Designing a minibinder against a VapC family toxin

A methionine at the end of a helix offers a flexible, greasy foothold on this target, a VapC family toxin from a type II toxin-antitoxin system of Oscillospiraceae. All structures here are computed, and every effect on binding is an estimate that no experiment has checked.

The target sequence is: MKKVVFDTNVILNAAMGRDGSEMAQQLIQSVVDGEIAGTVTANSITDIHYIVKKRAGDEKARMVVYNVLALFDIAPVDGDACSMALNTDMSDYEDAVLAVCAAREGADYIATNDEGLIKAKGSPVTALRPGDVMKAIVDR

The starting binder, a helical chain of 73 residues, is: RTREAKERAFINLFLIQLAFDEDASEEEKERGRRLVERIAARGPTDEDMEAFRKMYKMSIEEKIAALEKLLAQ

Predicted complex (target, then binder):
């Protein structure tokens, strides 16, 4: 079974219903169906709460977080992850922490809409858009 | 976590998405919410789950019509 780490922006795209969210929602449906193992890092959870709270208030932020915790495994972010991220060649430290945590979880892919992460050099885990992750899990 | 718990969580995320519709009135959002809850209460089918996923781009009026169609089946 493939393992996918979901970046903050994919979760928010799905939860907020923005244009192009169908692929994010389809990929999350694969987690619901048990076709893939879905994981979110602990720091992404706090980011999700912050962003939703800023836009729609605390009650909605708590509802989104509650349901993300029900759908996904949560990857820890600890001092070793922070240190390992400094040793990557990745230019964006936050992306490096995500990628290192994904590698420790044995993730096959990171699902993201962030062009910088998709094109990043030195990432230990392949980052793809949700639609490209869907294609990759079918081919494997 | 059970398949049923994951399905409920996905439906809850769809309900949150519905609440974010800036072009819909509060009455339309509440009607949409009630229709979704009725589908969830009867036990959502795979067809229902696929339909929710495709509704994100619909207007609130189109969503309500689609939800009513699912309930009529």

The binder's first helix runs across the target's Met16, Val32, Val64 and Leu71, while its third lies near the target's Glu22 and Gln26. Each round makes substitutions in the parent, the best binder so far, and is compared with it.

What does L13F do? The binder's Leu13 packs against the target's Val64, Asn67 and Leu71. The variant scores below the parent. The phenylalanine meets the target's Ala14 and Ile28 instead, and the binder's Arg3 loses its salt bridge, suggesting that the larger ring shifts the helix.

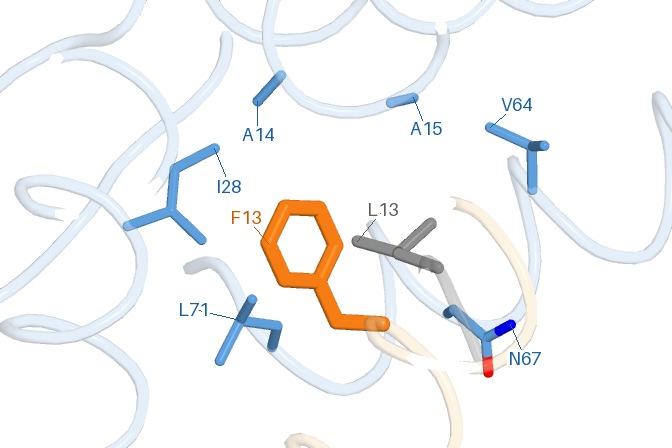
L13F near the target's Ala14, Ile28, Val64 and Leu71, with the old side chain gray, the new one orange and target residues blue. Here and below, any dashes link polar atoms that lie close in one sampled model; the text follows the consensus of the predictions, so the two can differ.

How do R1Y, L13Q and Q17H fare together? The binder's Arg1 forms a salt bridge with the target's Asp73, Leu13 sits in its nonpolar patch, and Gln17 lies against the target's Ala15 and Gly17. Predicted binding is reduced. No reliable pose emerges, so lost charge and a polar group in a greasy spot are only possible causes.

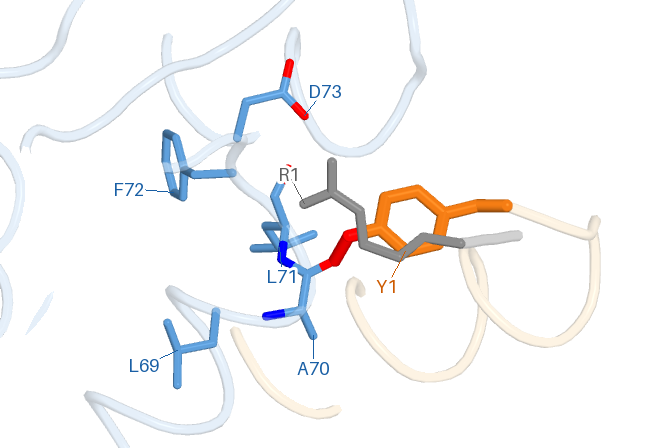
R1Y beside the target's Ala70, Phe72 and Asp73.

What about R1Y with E22A and Y56F? Besides Arg1, this changes the binder's Glu22, paired with the target's Arg55, and Tyr56, which rests on the target's Gly20, Ser21 and Glu22. The result is a large predicted loss. The model cannot place the binder confidently, though removing salt bridges at both ends of the site may contribute.

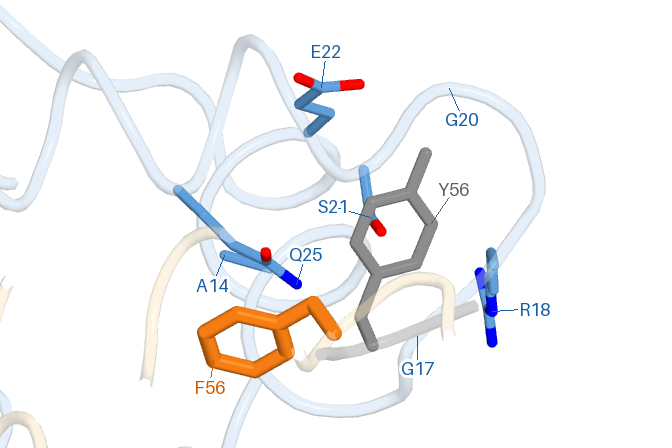
Y56F beside the target's Gly20, Ser21 and Glu22.

How does the binder respond to R33Q, A40K and Y56A? Arg33 and Ala40, on its second helix, make no lasting target contact, while Tyr56 covers the target's Gly20 to Glu22. This variant scores above the parent and replaces it. Ala56 keeps only the contact with the target's Glu22, and the binder's Ile16 and Phe20 now reach the target's Lys60. Shedding bulk may let the binder settle differently, but no substitution is tested alone.

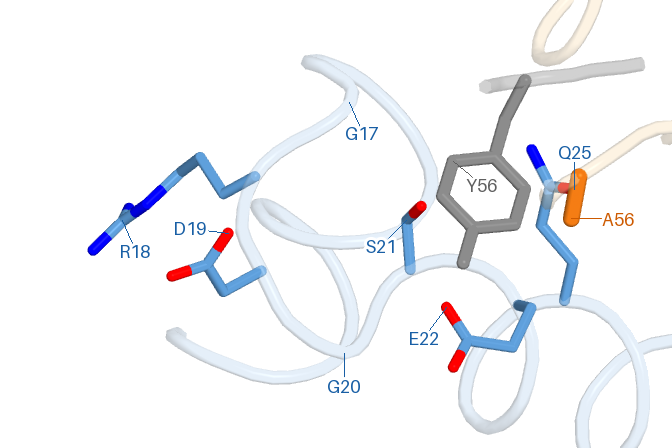
Y56A beside the target's Gly20, Ser21 and Glu22.

What happens with R3W? The binder's Arg3 lies against the target's Asp33 and pairs with its charge. Predicted binding is much weaker. Tryptophan packs on the target's Val32, Asp33 and Gly34, but the salt bridge is gone and the binder's Ile16 and Phe20 leave the target's Lys60. The bulky ring may tilt the helix.

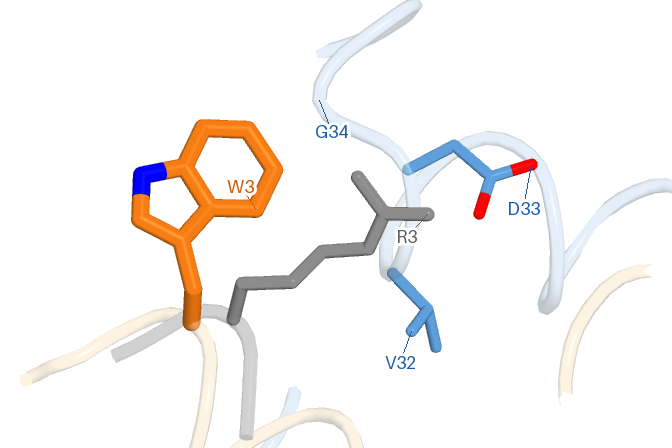
R3W beside the target's Val32, Asp33 and Gly34.

What follows from A9F? The binder's Ala9 sits against the target's Asn67 and Leu71. The variant scores far below the parent. It has no trustworthy pose, and the likely explanation is that a ring cannot fit where the helices approach so closely.

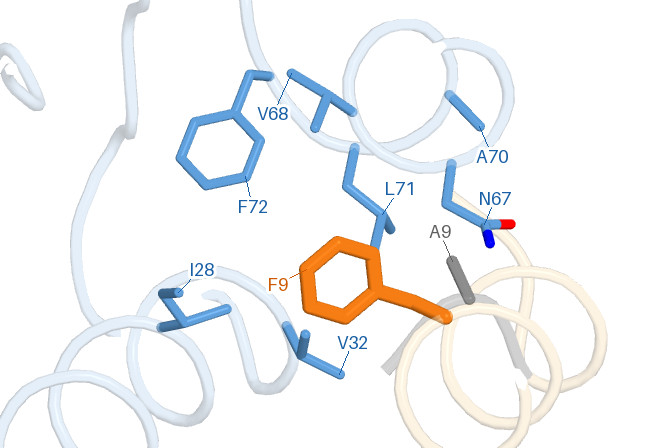
A9F with the target's Asn67, Ala70 and Leu71.

What does A19S change? The binder's Ala19 only grazes the target's Lys60. There is a large predicted gain, and this becomes the parent. Ser19 hydrogen bonds to that lysine, while the binder's Phe14, Phe52 and Arg53 pick up contacts around the target's Gln25 and Gln26. A small hydroxyl probably gives the lysine a partner without crowding it.

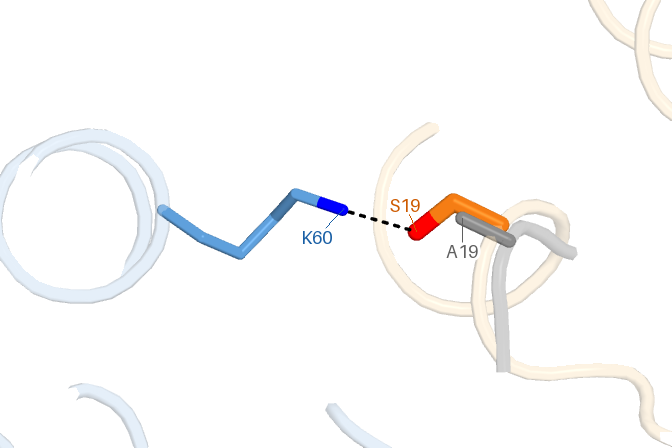
A19S beside the target's Lys60.

How do R3K, Q17W and K57Y compare? The binder's Arg3 pairs with the target's Asp33, Gln17 hydrogen bonds to the target's Ala14, Ala15 and Gln25, and Lys57 touches the target's Glu22. Predicted binding is unchanged, so the parent stays. Lys3 loses the salt bridge, Trp17 spreads over the target's Met16 and Ser21, and Tyr57 bonds to the target's Gln26. Gains and losses may cancel.

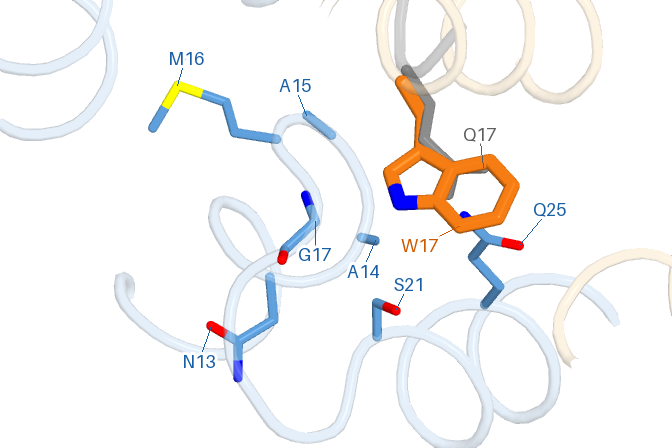
Q17W among the target's Ala15, Met16, Gly17, Ser21 and Gln25.

What comes of F10Y, Q17K and F20L? The binder's Phe10 packs on the target's Gln25, Gln29 and Val32, Gln17 bonds around the target's Ala15, and Phe20 covers the target's Met16, Arg55, Ala56 and Lys60. The variant is predicted to bind far more weakly. Tyr10 shifts toward the target's Ile28 and Lys17 toward its Ser21. Leu20 keeps only Met16 and Ala56, and the binder's Ser19 loses its hydrogen bond, so the missing ring is one plausible cause.

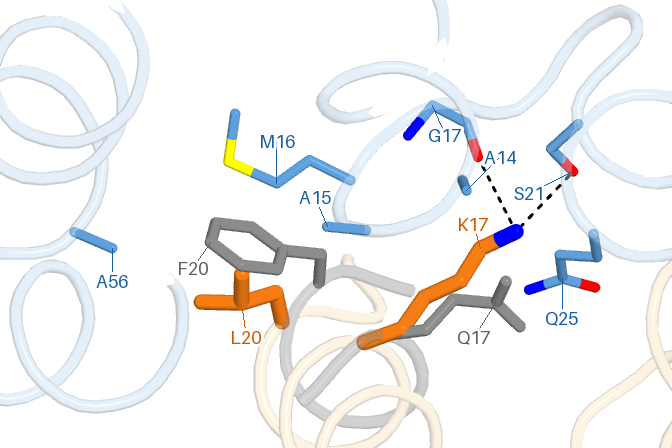
Q17K and F20L near the target's Ala15, Met16, Ser21 and Ala56.

What is the effect of R31K? The binder's Arg31 has no persistent contact with the target. The variant scores level with the parent, which is kept. Lys31 also stays clear of the target, as expected for a like-charged swap outside the interface.

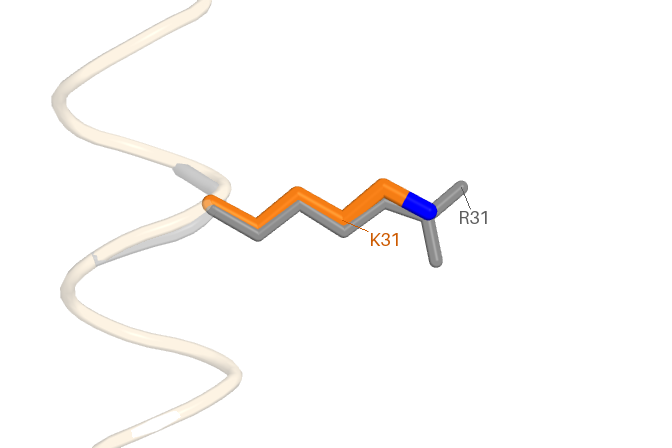
R31K, with no target residue near enough to draw.

Where do K6S and F14N lead? The binder's Lys6 lies across the target's Val32 and Leu71, and Phe14 rests on the target's Gln25. They bring a predicted loss. Ser6 no longer reaches Leu71, and Asn14 trades packing for a hydrogen bond to Gln25. The shorter polar side chains probably bury less surface.

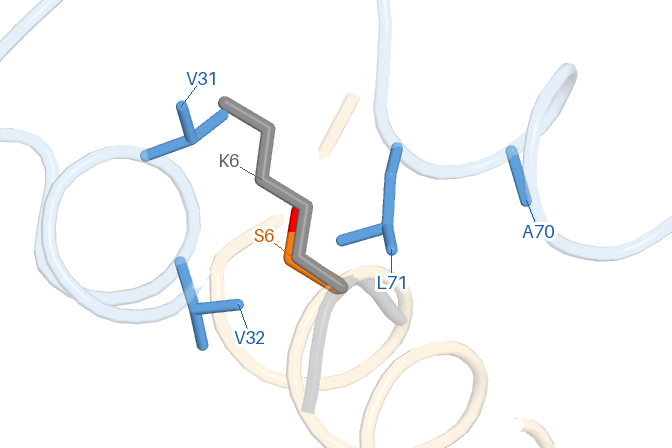
K6S near the target's Val32 and Leu71.

How does A9S fare? The binder's Ala9 still abuts the target's Asn67 and Leu71. Predicted binding is about the same, and the parent is retained. Serine keeps both neighbors, which, set beside A9F, suggests that size matters more here than polarity.

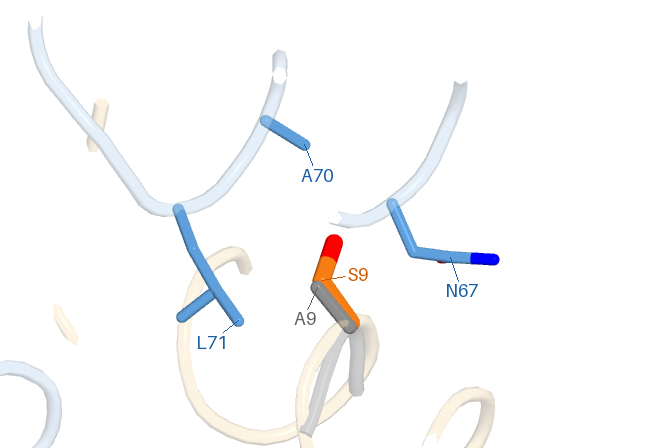
A9S beside the target's Asn67, Ala70 and Leu71.

What do Q17K and R34E do? The binder's Gln17 bonds to the target's Ala14, Ala15 and Gln25, while Arg34 has no steady partner on the target. Predicted binding is improved, giving a new parent. Lys17 retains the Ala15 and Gln25 bonds, Glu34 stays off the interface, and the binder's Arg53 engages the target's Gln26 more fully. Neither substitution can take the credit alone, and Q17K was also part of an earlier large predicted loss.

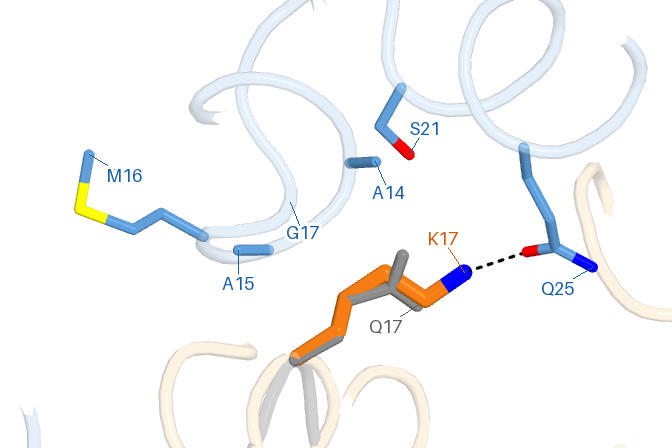
Q17K among the target's Ala15, Gly17 and Gln25.

What about F52L? The binder's Phe52 hydrogen bonds through its backbone to the target's Gln25. Predicted binding is weaker. Leucine preserves that bond, but the binder's Arg53 loses hydrogen bonds to the target's Gln29 backbone and Ser30. The ring may help position the third helix.

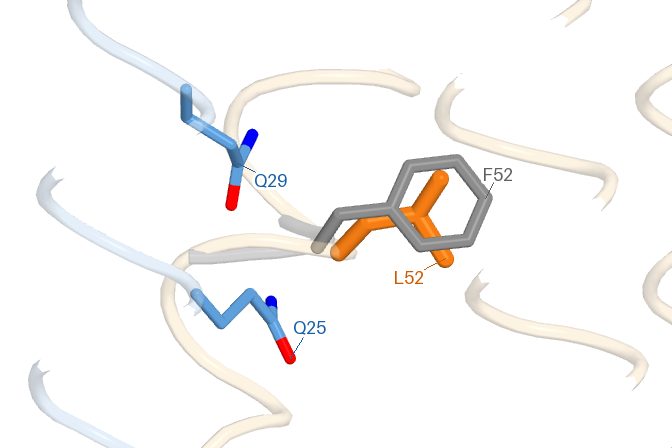
F52L near the target's Gln25 and Gln29.

How do R3N, A9N and R53L perform? The binder's Arg3 and Arg53 both pair with the target's Asp33, Arg53 also bonds to the target's Gln26, Gln29 and Ser30, and Ala9 faces the target's Asn67 and Leu71. The variant falls far below the parent in predicted binding. Its pose is uncertain, and lost polar bonds or crowding at binder position 9 could be responsible.

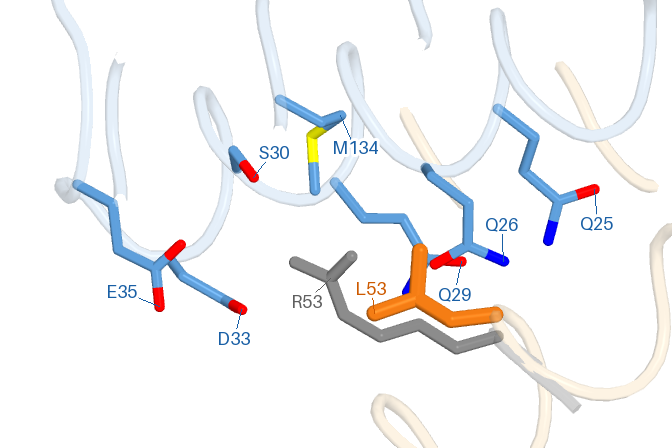
R53L, laid onto the parent's pose, near the target's Gln26, Gln29, Ser30 and Asp33.

What happens with L13F, I16L and F20N? The binder's Leu13 touches the target's Val64 and Asn67, Ile16 the target's Lys60, Met63 and Val64, and Phe20 the patch around the target's Met16. Predicted binding is sharply reduced. Phe13 gains neighbors, including the target's Ile11, but Leu16 leaves Met63 and Val64, Asn20 hardly reaches the target, and the binder's Ser19 loses its bond. Extra contacts in one spot apparently cannot offset the disruption.

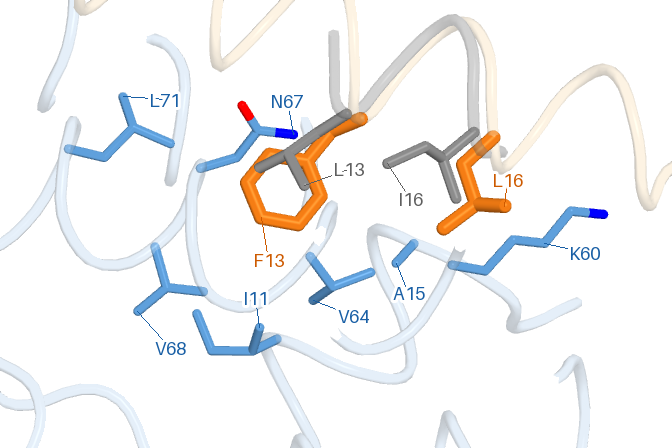
L13F and I16L among the target's Ile11, Ala15, Lys60, Val64 and Leu71.

What do F20L and K57R bring? The binder's Phe20 spans the target's Met16, Arg55, Ala56 and Lys60, and Lys57 rests on the target's Glu22. The outcome is a large predicted loss. Arg57 forms a salt bridge with that glutamate, yet Leu20 again misses Arg55 and Lys60. Every variant lacking Phe20 scores far below its parent, which implicates the ring, although it is never changed alone.

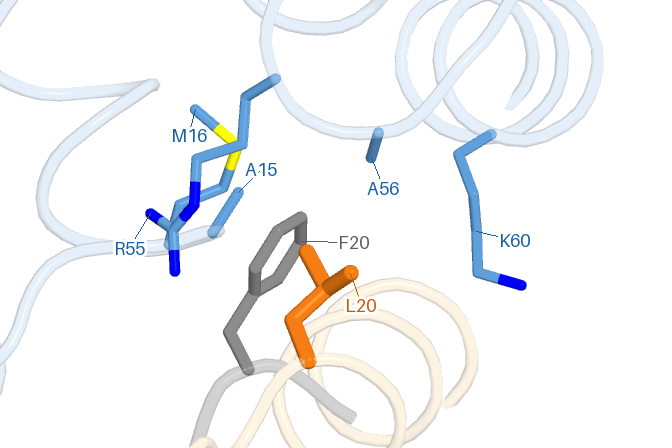
F20L beside the target's Met16, Arg55, Ala56 and Lys60.

The best design carries Q17K, A19S, R33Q, R34E, A40K and Y56A. It has a confidently modelled interface and is predicted to bind much more tightly than the start.

Its sequence is: RTREAKERAFINLFLIKLSFDEDASEEEKERGQELVERIKARGPTDEDMEAFRKMAKMSIEEKIAALEKLLAQ

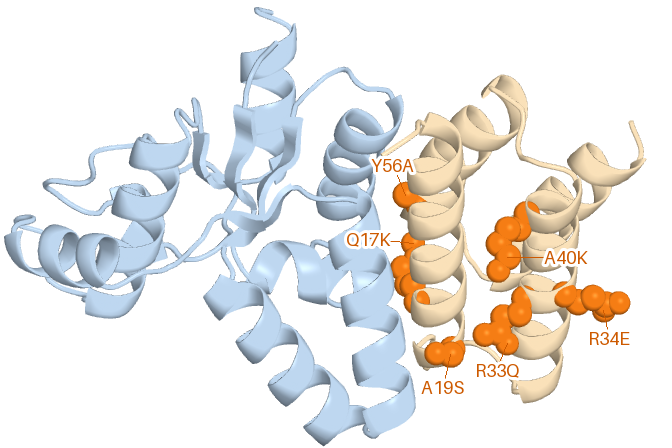
The final complex, with the target pale blue, the binder pale orange and side chains that differ from the start as orange spheres.

For this target, the predictions favor a close-fitting first helix. That means a small residue at binder position 9, leucine at 13 and isoleucine at 16 along the target's Val64 and Asn67, and phenylalanine at 20 over the target's Met16. The best-isolated predicted gain comes from serine at 19, bonding to the target's Lys60. Binder position 17 appears more accommodating, and alanine suffices at 56.

Around this core, the predictions favor keeping the binder's Lys6, Phe10, Phe14 and Phe52, along with Arg1, Arg3 and Arg53 facing the target's Asp73 and Asp33, and Glu22 facing the target's Arg55, though most of these are tested only in combination. They argue against bulky rings at binder positions 3, 9 and 13, and against smaller side chains at 20 and 52.